Q: The target is the electron transfer flavoprotein subunit alpha/FixB family protein from Absicoccus.

Target sequence: MTCMTGDLQAAEVILCCGRGLQNKRNLNLAFRVADCIQAQIAGTRAAVDLGWIPANREIGLSGAPVEPQIYIGCGVSGTNFHTMGMKHAKKIIAINTDPLAPIFQIADIRIEEDVCKVLFALMHTFSEKNPLQPSSIHHPSVDELLAFFDR

Starting minibinder: MLDLSEERLKELIENAFGYMAFQSKDKKSMVEIRAYRDKEGDFWLILNSFKNGKLVKSAKFKIPAEEEDYIEELFKIVIEAAEKRGYVEIDQ

The two are predicted to dock like this:
């Protein structure tokens, strides 16, 4: 929620959503990770065109460039239009399945991996803030599992 | 201050075992299951239920390392539970 309201130019951490997120499940994970790590959500033009990210949160040639301490690109290919908007970030982490993605040429940390796997890995370590405390049980029963699927 | 080294990221990714998510037909409810390996080799499963985007139920389960095959069975049981309730896997 606060990950969509901050000023991108003042952001310390930016989590940028690209077309390589593939689907809305991974988009949801990206938003939740951003909340966990206090990052601002941004997007590529492709993510904006898909209706995933508001136009005013696009990173690229339009508008002033961003210089966060950490830029995390989730499924971002790294076209010149995009990278001109963020290439001066202090640390660039790029996550993409394509080893030839152009963003890897400017990334400090290159992660050739499925975006979903990286996102839920991040969510676990940085502890998603839950309004409810998880129940601690060692073996779930079938009834316990069914109870999570309300009608 | 966020501290993400390359070594730390690789460790996190290696310990990320599995993820599935399901959505109700009306798209107002979602359930997810996440599985992670801890440093002793044991598994932690986190099962979360959301209604209208809000977390409404959560559980965490610890499964011993020697019961790794049971994790796959748990995922199958979760799939069956989702089907019984009319939920559809999101990543299709």
């Amino acid at each position: 929620m606060t990950c969509m309201t901050g000023d991108l130019q003042a952001a310390e951490v930016i989590l940028c959503c690209g077309r390589g997120l593939q689907n809305k499940r991974n988009l949801n994970l990206a938003f939740r990770v951003a909340d966990c790590i206090q990052a601002q959500i941004a997007g590529t033009r492709a993510a904006v065109d898909l209706g995933w990210i508001p136009a005013n949160r696009e990173i690229g040639l339009s508008g002033a460039p961003v210089e966060p301490q950490i830029y995390i690109g989730c499924g971002v290919s790294g076209t010149n239009f995009h990278t001109m908007g963020m290439k001066h970030a202090k640390k660039i982490i790029a996550i993409n399945t394509d080893p030839l993605a152009p963003i890897f040429q400017i990334a400090d940390i290159r992660i050739e991996e499925d975006v979903c796997k990286v996102l839920f890995a991040l969510m676990h370590t940085f502890s998603e803030k839950n309004p409810l405390q998880p129940s601690s049980i060692h073996h779930p029963s079938v009834d316990e599992l069914l109870a999570f699927f309300d009608r | 201050m966020l501290d993400l080294s390359e070594e730390r990221l690789k460790e996190l990714i290696e310990n990320a075992f599995g993820y599935m998510a399901f959505q109700s037909k009306d798209k107002k409810s979602m359930v997810e299951i996440r599985a992670y390996r801890d440093k002793e080799g044991d598994f932690w499963l986190i099962l979360n239920s959301f209604k209208n985007g809000k977390l409404v139920k959560s559980a965490k389960f610890k499964i011993p390392a020697e019961e790794e095959d049971y994790i796959e069975e748990l995922f199958k049981i979760v799939i069956e539970a989702a089907e019984k309730r009319g939920y559809v896997e999101i990543d299709q």

A: All structures and outcomes here are computed predictions, with no binding measured.

Q: What does swapping the binder's L to R at position 2 and E to R at position 6 do?

A: Predicted affinity falls sharply. L2 lay against the target's V13, I37, I70 and F126, and E6 against I109. The candidate has no reliable placement, perhaps because that greasy patch accommodates charge poorly.

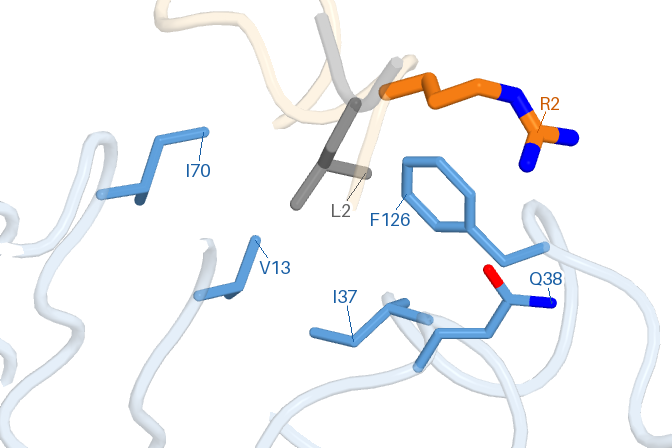
L2R, overlaid on the earlier pose near I37 and F126, with the old side chain gray, the new orange and target residues blue. The close-ups each come from a single predicted structure, whose polar contacts are dashed; the discussion ignores those that don't recur across predictions.

Q: And E to V at position 6, with L to I at 47?

A: It ranks lower than the incumbent, the starting design. V6 loses the target's I109. Strand residue 47 keeps the target's F148 but loses L145, possibly because isoleucine branches closer to the backbone.

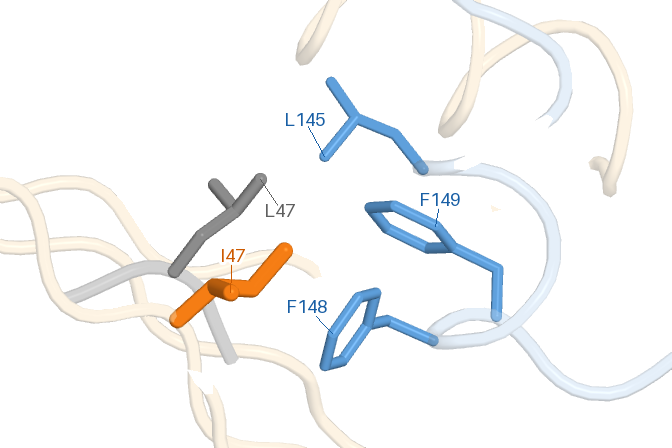
L47I beside target L145 and F148.

Q: What about L to Q at 12, L to M at 47 and F to M at 61?

A: That is a predicted loss. Helix residue 12 trades the target's T125 for A121. Both methionines keep their partners and M47 adds F149, but binder residues 6 and 9 leave I109, which may outweigh that.

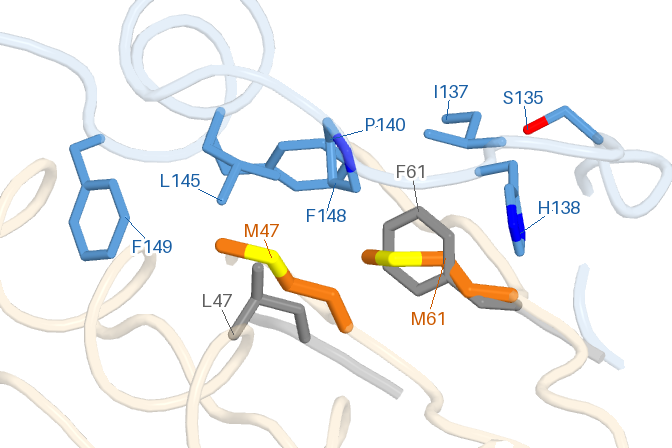
F61M and L47M near target I137, P140 and F148.

Q: Next, L to I at 9 and F to Y at 50?

A: This scores below the incumbent. Helix residue 9 keeps the target's I93 and I111 but loses I109, suggesting shape matters here. Position 50 only grazes the target's R32 either way.

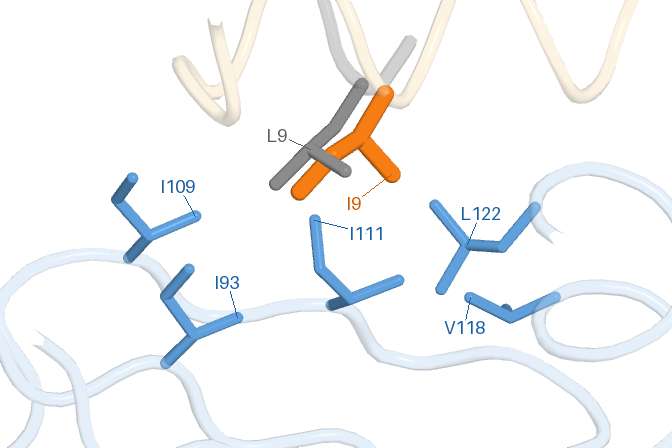
L9I among target I93, I109 and I111.

Q: How about E to D at 6 and E to R at 32?

A: It is predicted to bind far worse, with no dependable pose. Binder E6 touched the target's I109, and binder E32 formed a salt bridge with the target's R32. Turning that attraction into repulsion is a plausible cause.

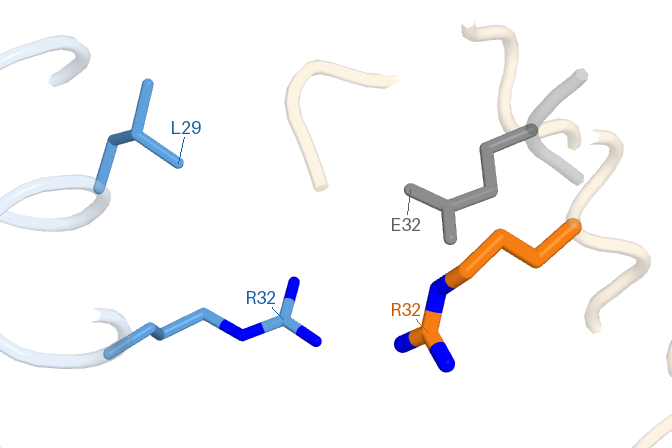
Binder E32R near target L29 and R32.

Q: Suppose L becomes Q at 4, L becomes M at 47 and K becomes I at 57?

A: The candidate ranks much lower, and its position is uncertain. Loop residue L4 covered the target's I93 and F126, while L47 and K57 met F148. M47 appeared earlier in a milder loss, so suspicion leans toward the other swaps.

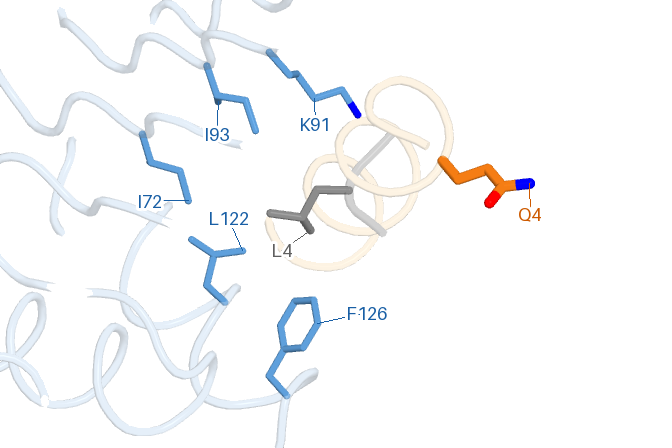
L4Q, overlaid on the earlier pose near target I93 and F126.

Q: What of L to F at 9 and K to L at 62?

A: Predicted affinity falls. F9 reaches the target's V118 and L122 but, like isoleucine here, gives up I109. Position 62 stays marginal, and binder L2 loses the target's I37. Extra bulk need not fit better.

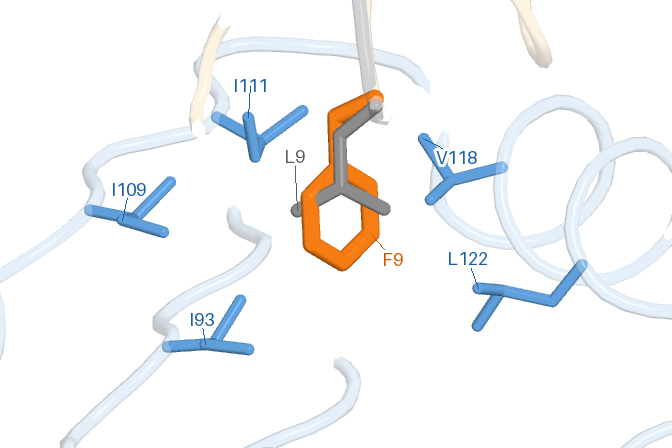
L9F among target I109, V118 and L122.

Q: And E to L at 6, with Y to H at 36?

A: A large predicted loss follows. L6 still touches the target's I109. H36 keeps both of tyrosine's partners, F120 and H124, but hydrogen-bonds to H124 instead of the F120 backbone. These modest changes hardly explain the drop.

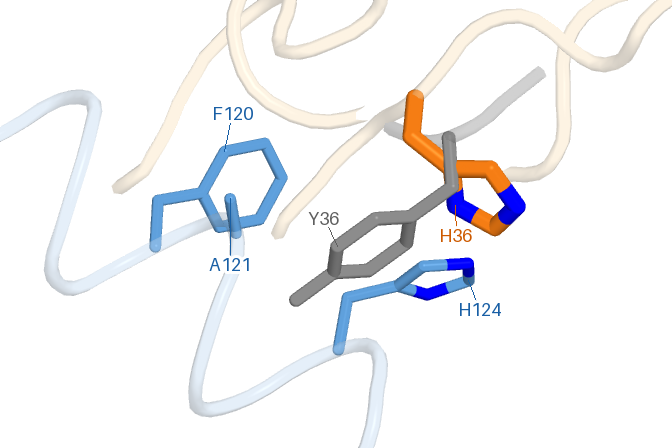
Y36H beside target F120 and H124.

Q: What happens with L to H at 4, L to N at 55 and R to L at 85?

A: It scores far below the incumbent. H4 loses the target's I93 and F126, N55 loses N130, and L85 keeps F149 but not L146. Both polar replacements for L4 accompany large losses, hinting that it needs to be hydrophobic.

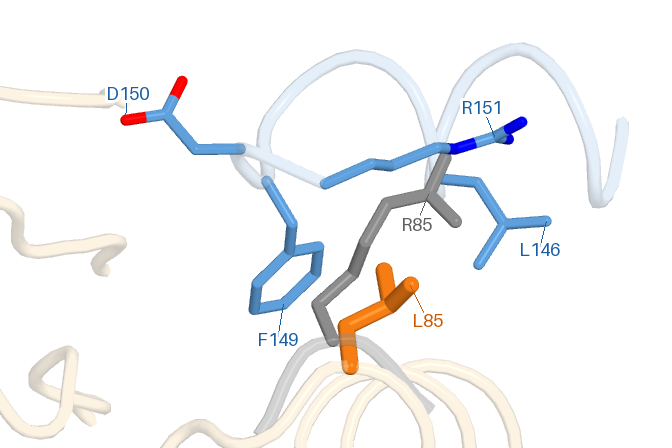
R85L near target L146 and F149, with the old binder overlaid on the new pose.

Q: Now K to R at 10, G to A at 18 and Q to E at 23?

A: This ranks higher, and all three swaps carry into a new incumbent. K10 had no lasting contact, whereas R10 hydrogen-bonds to the target's R110 backbone and lies against I111. Position 18 still skims F120, and 23 has no stable partner. Arginine's reach may explain the gain, though no candidate isolates it.

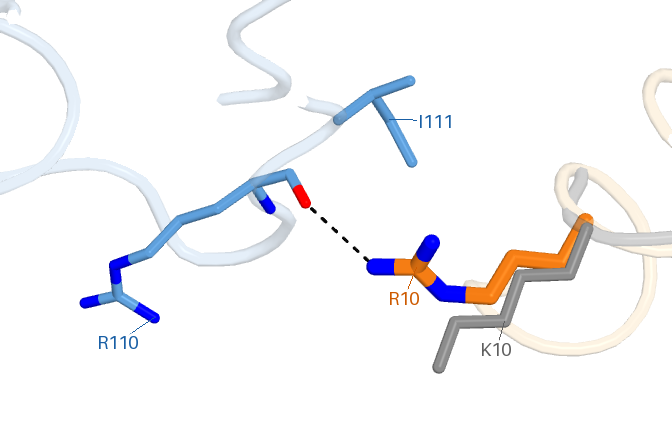
K10R beside target R110 and I111.

Q: From there, F to R at 17, Y to E at 36 and D to N at 91?

A: Predicted affinity drops steeply. F17 brushed the target's F120, Y36 met F120 and H124, and D91 had a hydrogen bond to N23 and a salt bridge with R25. No replacement holds a contact, so both aromatic packing and charge pairing may contribute.

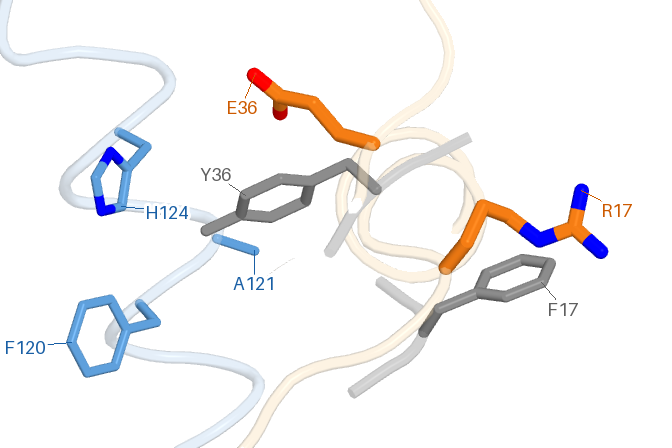
Y36E and F17R near target F120 and H124.

Q: What about E to I at 6 and F to L at 61?

A: That ranks far lower. I6 keeps the target's I109 and adds I111, while L61 retains I137 and P140. However, binder R10 loses both its contacts, perhaps crowded away from I111 by the isoleucine.

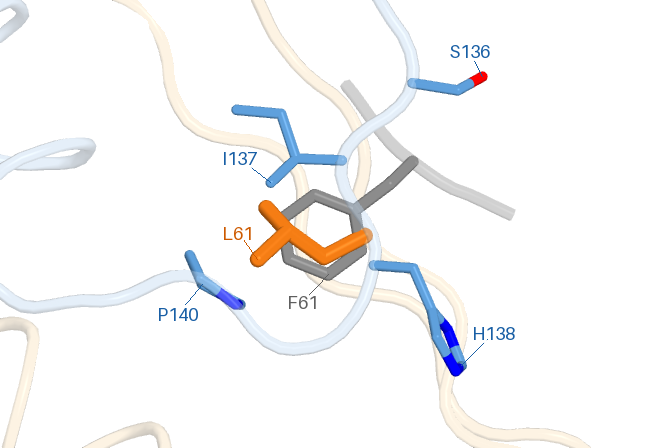
F61L near target I137 and P140.

Q: And Y to D at 19, E to R at 67 and Y to F at 87?

A: It is predicted to bind much worse. Y19 nestled among the target's R25, L29, C116 and F120, a space probably ill suited to small, charged aspartate, which only brushes C116. R67 loses the hydrogen bond to H139, and F87 the one to D150's backbone.

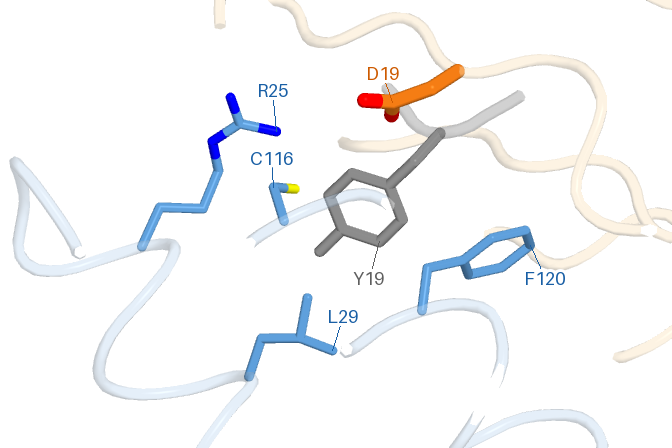
Y19D among target R25, L29, C116 and F120.

Q: How do A to G at 16 and Y to F at 19 fare?

A: They bring a large predicted loss and no trustworthy pose. A16 touched the target's F120 and A121 and made a backbone hydrogen bond to K117. Glycine may loosen that loop, or the missing hydroxyl at 19 may matter.

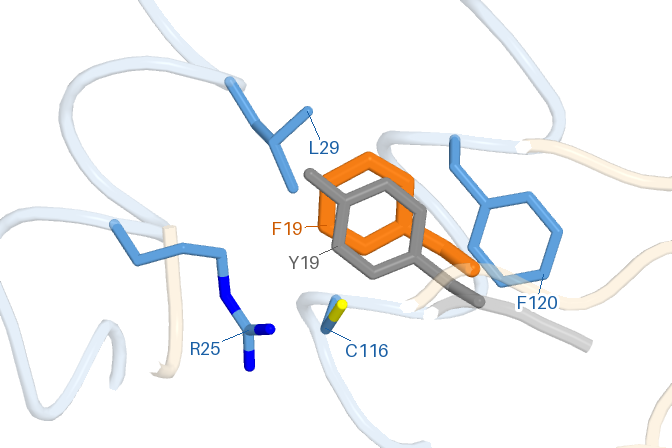
Y19F, overlaid on the earlier pose near target R25 and F120.

Q: What about R to Y at 34 and S to K at 58?

A: Predicted affinity rises, and both swaps are kept. Strand residue R34 touched the target's M123 and paired with E128, but sat near the like-charged R32. Y34 lies against F120, M123 and H124 and hydrogen-bonds to H124, while binder Y36 relinquishes F120. Position 58 stays peripheral, so better packing and less repulsion at 34 are the likelier explanation.

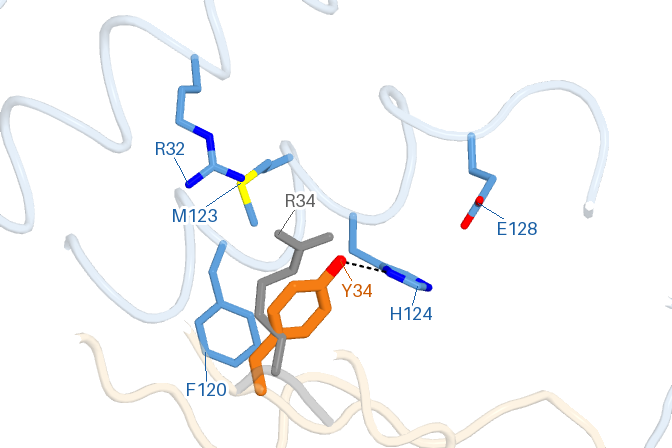
R34Y among target R32, F120, M123 and H124.

Q: Which design is best overall?

A: That last candidate, which ranks far above the start and has a confidently predicted interface. It carries K10R, G18A, Q23E, R34Y and S58K, and its E23 now forms a salt bridge with the target's K24.

Final sequence: MLDLSEERLRELIENAFAYMAFESKDKKSMVEIYAYRDKEGDFWLILNSFKNGKLVKKAKFKIPAEEEDYIEELFKIVIEAAEKRGYVEIDQ

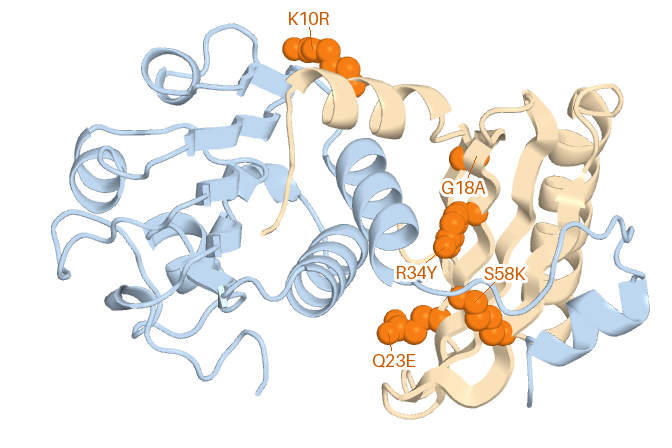
The final complex, with the target pale blue, the binder pale orange and changed side chains as orange spheres.

Q: What does this target want from a binder?

A: The predictions favor leucines at binder positions 2, 4 and 9 against the hydrophobic surface around the target's I93, I109 and F126. They favor A16, Y19 and Y34 around its F120, Y36 against its H124, and L47 and F61 along its C-terminal stretch. Arginine at binder position 10 reaches the target's backbone, while acids at 32 and 91 pair with its R32 and R25.

Since swaps always come together, individual preferences remain inferences. The predictions argue against polar replacements for the N-terminal leucines, positive charge facing the target's R32, and shrinking the interface aromatics. Added grease is no sure remedy: every candidate replacing binder E6 ranks lower, hydrophobic versions included.